# Side-chain replacements in a nanobody designed against a bacterial AP2 domain-containing protein

The target was a bacterial AP2 domain-containing protein.

Target sequence: MRFQDLSGKFYGRLTVIKRVENLNNHPAYLCQCECGKQLVVRAQSLTSGNTKSCGCLRKDNHFHIHGGKGTRLYRIWKAMKTRCYNPNFHQYKDWGGRGINVCPEWLNDFQAFYDWGMSHGYQNDLSIDRIDNDKGYSPDNCRWATAKEQAQNRRERVRV

Starting nanobody, numbered sequentially along the chain: QVQLVESGGGLVQSGDSLRLSCTASGRTFGLMFLGWYRQAPGKRRELVADISQDGSTDYADSVKGRFTISRDNTKDTVYLQMNSLKPEDTAVYYCNALDNFPFIDYWGKGTQVTVSS

Here is the predicted structure of the unmutated complex.
Amino acid sequence: MRFQDLSGKFYGRLTVIKRVENLNNHPAYLCQCECGKQLVVRAQSLTSGNTKSCGCLRKDNHFHIHGGKGTRLYRIWKAMKTRCYNPNFHQYKDWGGRGINVCPEWLNDFQAFYDWGMSHGYQNDLSIDRIDNDKGYSPDNCRWATAKEQAQNRRERVRV
Amino acid sequence: QVQLVESGGGLVQSGDSLRLSCTASGRTFGLMFLGWYRQAPGKRRELVADISQDGSTDYADSVKGRFTISRDNTKDTVYLQMNSLKPEDTAVYYCNALDNFPFIDYWGKGTQVTVSS
Repeated sequence: MRFQDLSGKFYGRLTVIKRVENLNNHPAYLCQCECGKQLVVRAQSLTSGNTKSCGCLRKDNHFHIHGGKGTRLYRIWKAMKTRCYNPNFHQYKDWGGRGINVCPEWLNDFQAFYDWGMSHGYQNDLSIDRIDNDKGYSPDNCRWATAKEQAQNRRERVRV
Repeated sequence: QVQLVESGGGLVQSGDSLRLSCTASGRTFGLMFLGWYRQAPGKRRELVADISQDGSTDYADSVKGRFTISRDNTKDTVYLQMNSLKPEDTAVYYCNALDNFPFIDYWGKGTQVTVSS
């Protein structure tokens, strides 16, 4: 099996410099972040999209000032939480009122949601869509869809 | 179709106040996540303030304490009260509405705000 060298590739704010000694028995790379810091990252964390910076994305002026509030992804994330957890939301009965939740990985971690969205095909004209309408929001149960696709999938999922 | 129309922009002096309004035609705002964005020449569009369906508000740090977003669902209008204006607030201000289901954005054409020193 050929070794996959990630050197010179870009992942978010990281540029992969070189392979280094394995980290906990996993292939690892020295990375340069745009903010000036260097860090060692596992290959799988880079390729999966779990690591896109040294942590500075939350401190970047755009992200840090708003905690990501200037992004459409933040507004979607906040709207998911409102429909699942705010009983005063007028459509709560269709989400939180019937047990639809946001997964623990996303619930209090917008960065995790943002990274998932960008690595799973987010575009500014797409909506988050639950694949199984009886399950909550999670990496395994969400996709990016057009409004037309979302409406069609609601009717189809009822039969399963 | 939803169309958003901004009004209330203009030329003002540093330290002045200005109130922007944005009205929708064809639909009610009651289910939408509303916001004000701005774009200065040569810069990317940035969030100024937003207000969720339940009335929760968030602000850019650069405008906290000076700007106030509010909504009046009976008039399908969102407002941005801008106090203590500075030259760095000069931009085209855009109204945005994000429909709650599906998540579809609507944008206004923008209104110019110019703050002279």

All structures and statements about binding here came from computation, and none was measured in an experiment.

## CDR3 and its neighboring loops

The first variant combined Gly30Arg in CDR1 with Ile104Arg in CDR3 and was favored by the calculation. The starting nanobody could not be placed reliably on the target, whereas this variant adopted a defined pose. Its Arg30 had no persistent contact, and its Arg104 only grazed target Arg72 and Ala147, so the contacts did not explain the gain. Both replacements entered the parent sequence, the best design so far and the basis for the next comparison.

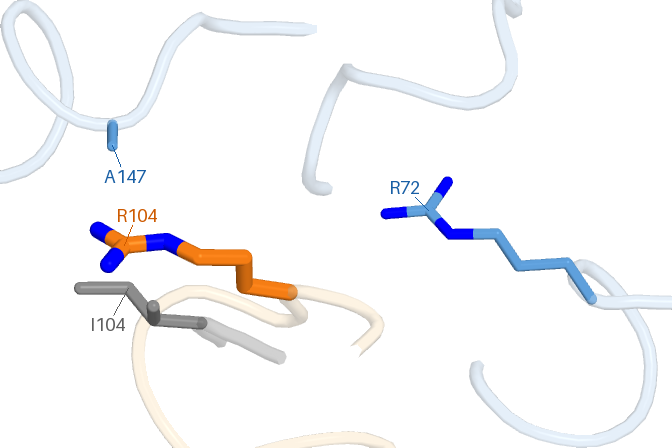
Ile104Arg is shown with the old side chain in gray, the new one in orange and target Arg72 and Ala147 in blue. In every panel, a dashed line is a polar contact in that particular model; the text follows the consensus of the predictions, so the two can differ.

Asn96Asp, Pro102Gln, Phe103Tyr and Asp105Tyr, all in CDR3, were together predicted to be very harmful. In the parent sequence, Asp105 formed salt bridges with target Arg72 and Arg75, while Phe103 lay against target Ile76, Ala79, Arg83 and Ile128. The variant had no reliable pose. Losing the salt bridges or adding a hydroxyl to a well-packed ring could have been responsible, but the effects could not be separated.

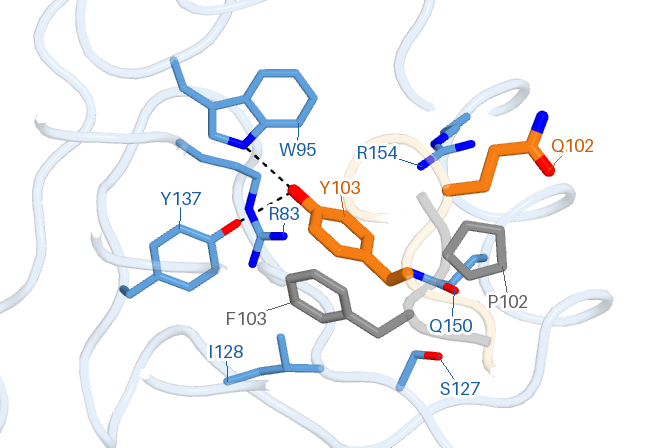
Phe103Tyr and Pro102Gln are shown with target residues including Arg83, Ser127, Ile128 and Gln150.

Pro102Arg alone was strongly disfavored. The proline had rested against target Ala147, and with arginine no dependable complex emerged. A long, positively charged side chain may have fitted poorly beside this target helix, which also carries Arg154.

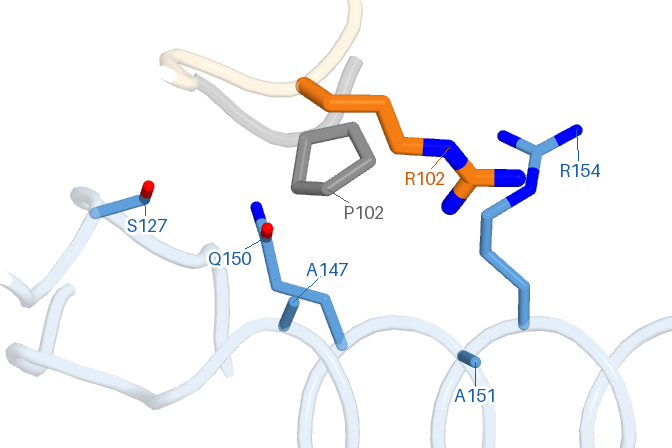
Pro102Arg is shown near target Ala147, Gln150, Ala151 and Arg154.

Pairing Asn100Tyr with Phe103Leu was predicted to be harmless but offered no clear gain, so the parent sequence was kept. Tyr100 gave up the asparagine's side-chain hydrogen bonds to target Arg83 and Gln91, added packing against target Ala79 and Thr82, and retained the backbone bond to Arg83. The smaller Leu103 still met target Ile76 and Ser127 but lost the ring's packing against Ala79, Arg83 and Ile128. Gains and losses appeared to balance.

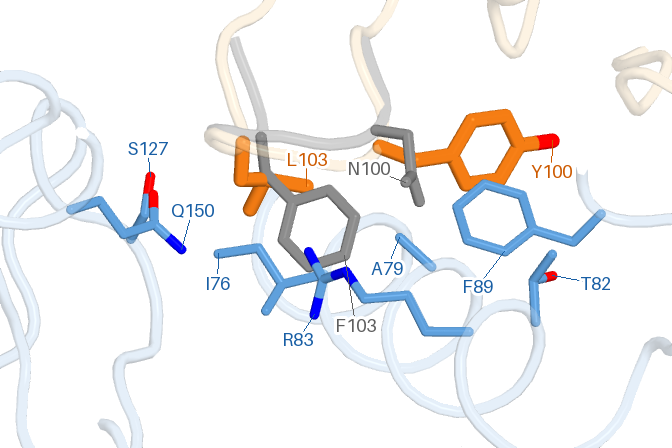
Phe103Leu and Asn100Tyr are shown with target Ile76, Ala79, Thr82, Arg83, Phe89 and Ser127.

Gln53Ala in CDR2, combined with Phe101Ile, was expected to reduce affinity. Binder Gln53 had contacted target Phe89, and binder Phe101 had sat against target Trp95, Gln150 and Arg154. Both replacements shortened a contacting side chain, which may explain why the variant could not be placed with confidence.

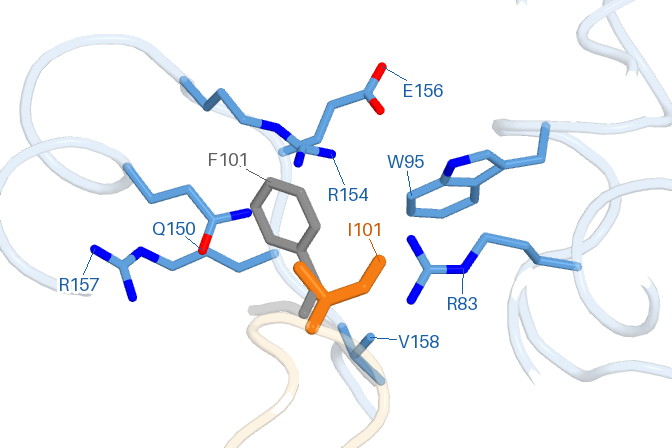
Phe101Ile is shown with target residues including Arg83, Trp95, Gln150 and Arg154.

On its own, Phe103Leu was disfavored by the calculation. The broad aromatic contact with target Ile76, Ala79, Arg83 and Ile128 was removed, and no convincing pose remained. Because the same leucine had been tolerated alongside Asn100Tyr, the tyrosine probably compensated for it.

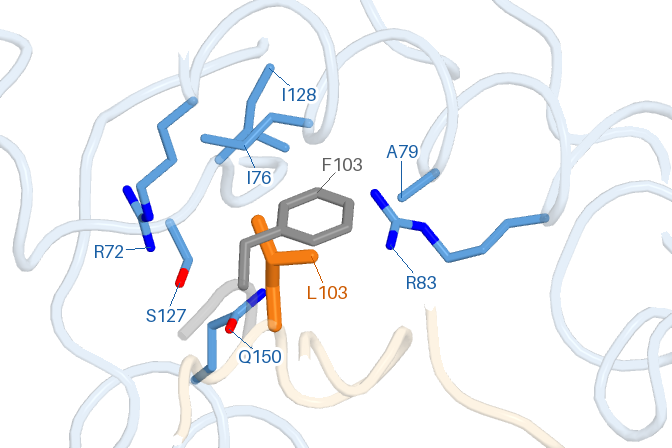
Phe103Leu is shown among target Arg72, Ile76, Ala79, Arg83, Ser127 and Ile128.

Asn100Ser was expected to reduce affinity sharply. The asparagine had hydrogen-bonded to target Arg83 and Gln91 and touched target Phe89, whereas the serine variant lacked a settled pose. Serine was presumably too short to supply either those bonds or the packing that tyrosine had offered instead.

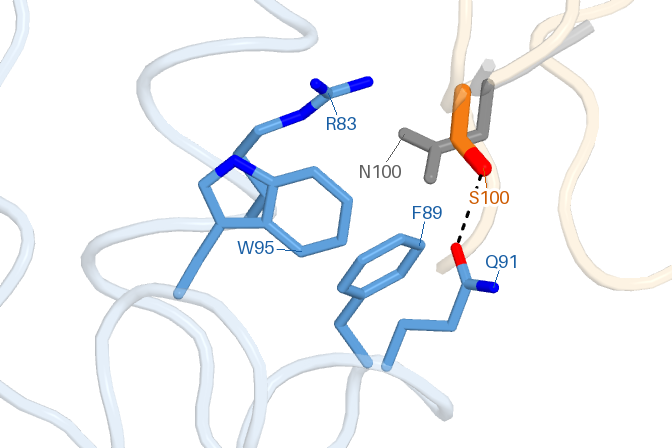
Asn100Ser is shown with target Arg83, Phe89, Gln91 and Trp95.

## The target surface from Asn88 to Trp95

A variant carrying Leu31Asp, Gln53Leu, Asn100Tyr and Phe103Leu was predicted to be helpful and became the parent sequence. Where binder Leu31 had leaned on target Phe89, His90 and Gln91, Asp31 formed a hydrogen bond to His90. Binder Leu53 kept the contact with target Phe89 and extended it to Asn88. Elsewhere, binder Asp58 gained a hydrogen bond to target Tyr74, and the backbone of binder Phe101 gained one to target Gln91. Since the CDR3 pair had been neutral by itself, the benefit probably depended on Asp31, Leu53 or both.

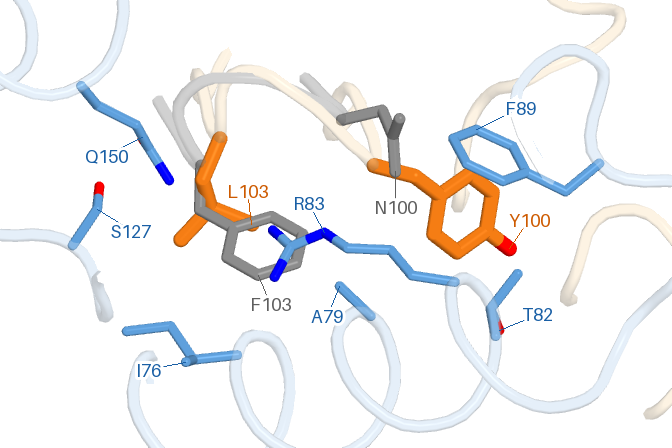
Phe103Leu and Asn100Tyr are shown in this variant beside target Ile76, Ala79, Thr82, Arg83, Phe89 and Ser127.

Phe101Tyr left the expected affinity about the same and was not carried forward. The ring still lay against target Trp95. It exchanged packing with target Gln150 and Arg154 for packing with Arg83 and a hydrogen bond to Arg154, and the backbone bond to target Gln91 disappeared. The site seemed to accept either aromatic ring, with no net reward for the hydroxyl.

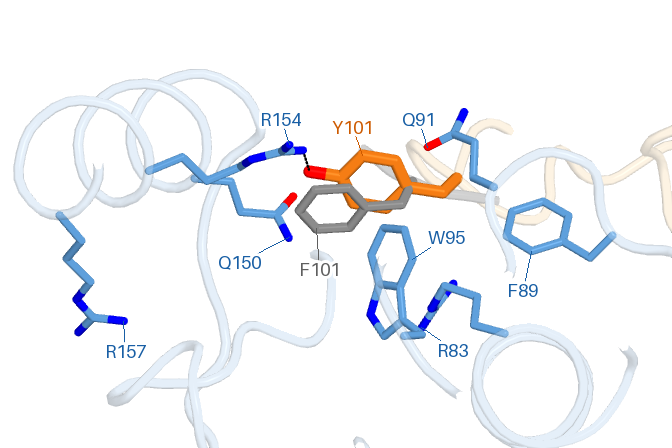
Phe101Tyr is shown with target Arg83, Gln91, Trp95, Gln150 and Arg154.

The calculation strongly disfavored Leu53Ala together with Phe101Leu. These replacements trimmed the side chain facing target Asn88 and Phe89 and removed the ring beside target Trp95, leaving no trustworthy pose. An aromatic residue at binder position 101 would suit the nearby tryptophan and arginines. However, both isoleucine and leucine had been tested there alongside Ala53, so either position could have caused the loss.

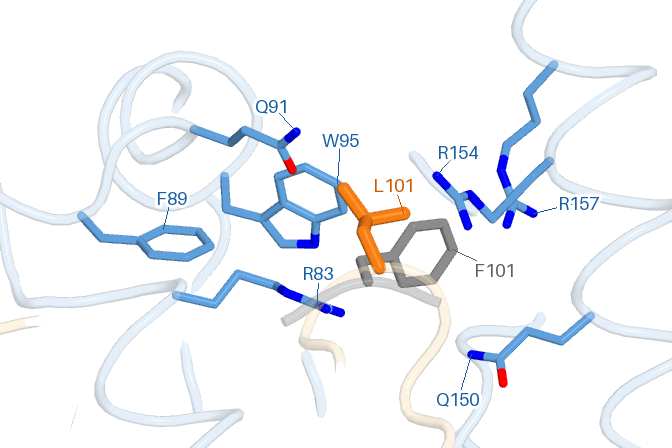
Phe101Leu is shown near target Arg83, Phe89, Gln91, Trp95 and Arg154.

## The helix bearing target Arg75 and Lys78

Phe33Met in CDR1 was expected to enhance affinity and was retained. The phenylalanine had pressed against target Arg75 and Lys78. Methionine kept both contacts, reached target Ala79 and made a backbone hydrogen bond to Arg75. The pose shifted, and although a few packing contacts were lost, target Arg75 gained a salt bridge with binder Asp50 and a hydrogen bond with binder Asn96. The flexible side chain may have let the nanobody settle better against this helix.

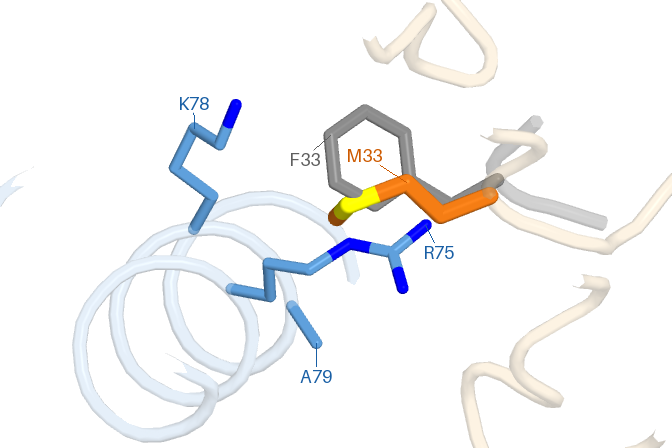
Phe33Met is shown against target Arg75, Lys78 and Ala79.

Leu98Tyr in CDR3 was predicted to be harmful. Leucine had touched only target Arg75, while tyrosine also reached target Ile76 and Ala79. The pose moved, however, and Arg75 lost its bonds to binder Met33 and Asp50 while pairing with binder Asp105. The larger ring apparently bought local packing at the expense of a better arrangement around it.

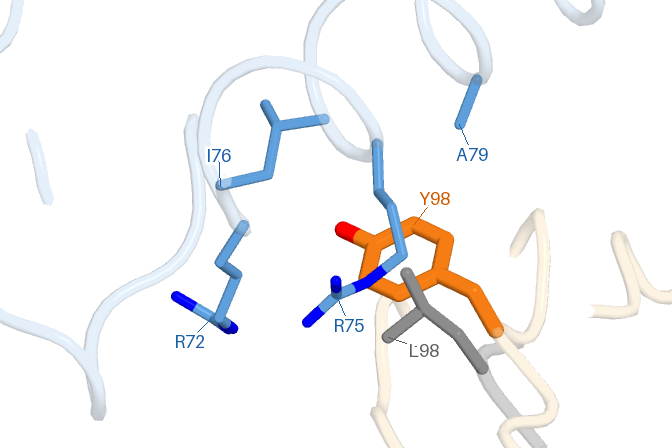
Leu98Tyr is shown with target Arg72, Arg75, Ile76 and Ala79.

In CDR2, the combination of Ser52Arg, Leu53Asn, Asp58His and Tyr59Val was expected to reduce affinity greatly. Binder Asp58 had formed a salt bridge with target Lys78, Ser52 had brushed the same lysine, and Leu53 had contacted target Phe89. No reliable pose was found. Removing an acid and adding an arginine near that lysine plausibly created repulsion, although no single replacement could be blamed.

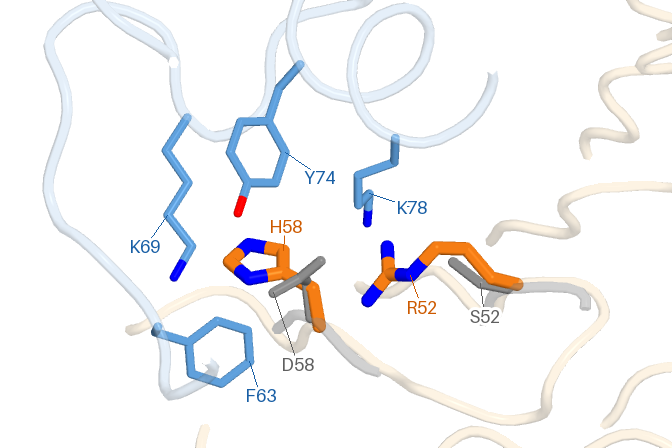
Asp58His and Ser52Arg are shown with target Phe63, Lys69, Tyr74 and Lys78, with the variant laid onto the parent's pose.

## The CDR3 tip and its surroundings

The calculation favored Pro102Thr, which joined the parent sequence. By this stage the proline made only a glancing contact with target Gln150. Threonine hydrogen-bonded to that residue through its backbone and lay against target Arg154. As the pose adjusted, binder Arg30 met target His90, and the backbone bond of binder Phe101 moved from target Gln91 to Arg83. Replacing proline frees a backbone NH, but arginine had been disfavored here in an earlier parent, so threonine's small, neutral side chain or the changed surroundings probably mattered too.

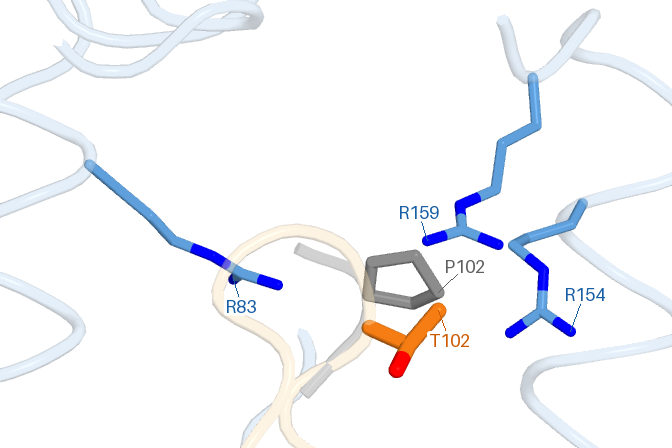
Pro102Thr is shown with target Arg83, Arg154 and Arg159, with the old binder laid onto the new pose.

Gly35Trp, Tyr100Gly, Phe101Ile and Leu103Asn were jointly predicted to be very harmful. Binder Gly100 kept the backbone bond to target Arg83 but lost the tyrosine's packing against Ala79, Thr82 and Phe89. Binder Trp35 pressed on target Arg75, and in the shifted pose binder Met33 lost its hold on that residue. Binder Ile101 still touched target Gln91 and Trp95, and Asn103 added hydrogen bonds to target Arg83 and the Ile128 backbone. The new polar bonds apparently did not offset the losses.

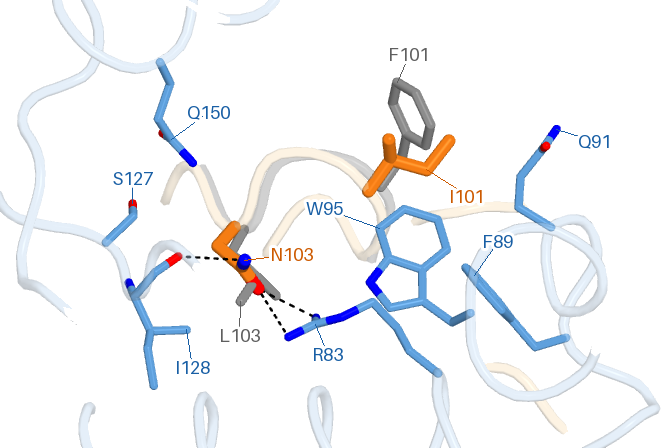
Leu103Asn and Phe101Ile are shown with target Arg83, Gln91, Trp95, Ser127 and Ile128.

## The interface as a whole

The best design carried Gly30Arg, Leu31Asp, Phe33Met, Gln53Leu, Asn100Tyr, Pro102Thr, Phe103Leu and Ile104Arg. It was strongly favored over the starting nanobody, and its interface was predicted with confidence.

Final sequence: QVQLVESGGGLVQSGDSLRLSCTASGRTFRDMMLGWYRQAPGKRRELVADISLDGSTDYADSVKGRFTISRDNTKDTVYLQMNSLKPEDTAVYYCNALDYFTLRDYWGKGTQVTVSS

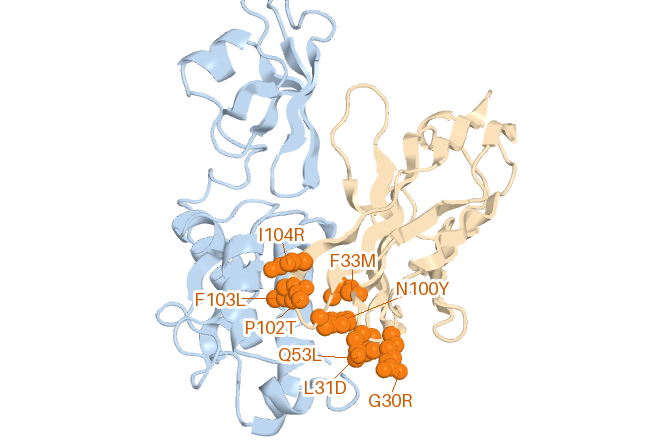
The final complex is shown with the target in pale blue, the binder in pale orange and the side chains that differ from the start as orange spheres.

The predictions favored a binder that met the target's basic helical face with acidic side chains. Binder Asp50 paired with target Arg75 and Lys78, Asp58 with target Lys69 and Lys78, and Asp105 with target Arg72, while flexible methionine was preferred to phenylalanine at binder position 33. At the adjoining target loop, the favored combination placed a hydrogen-bonding Asp31 by target His90 and a nonpolar Leu53 by target Phe89.

In CDR3, binder positions 100 to 103 made backbone hydrogen bonds to target Arg72, Arg83, Ser127 and Gln150. The predictions supported an aromatic ring at 101, threonine at 102 and a hydrophobic residue at 103, where leucine was tolerated only alongside Tyr100. They argued against serine at 100, arginine at 102 and tyrosine at 98. Less directly, they also argued against combinations that removed the interface acids or shortened the side chains at binder positions 53 and 101.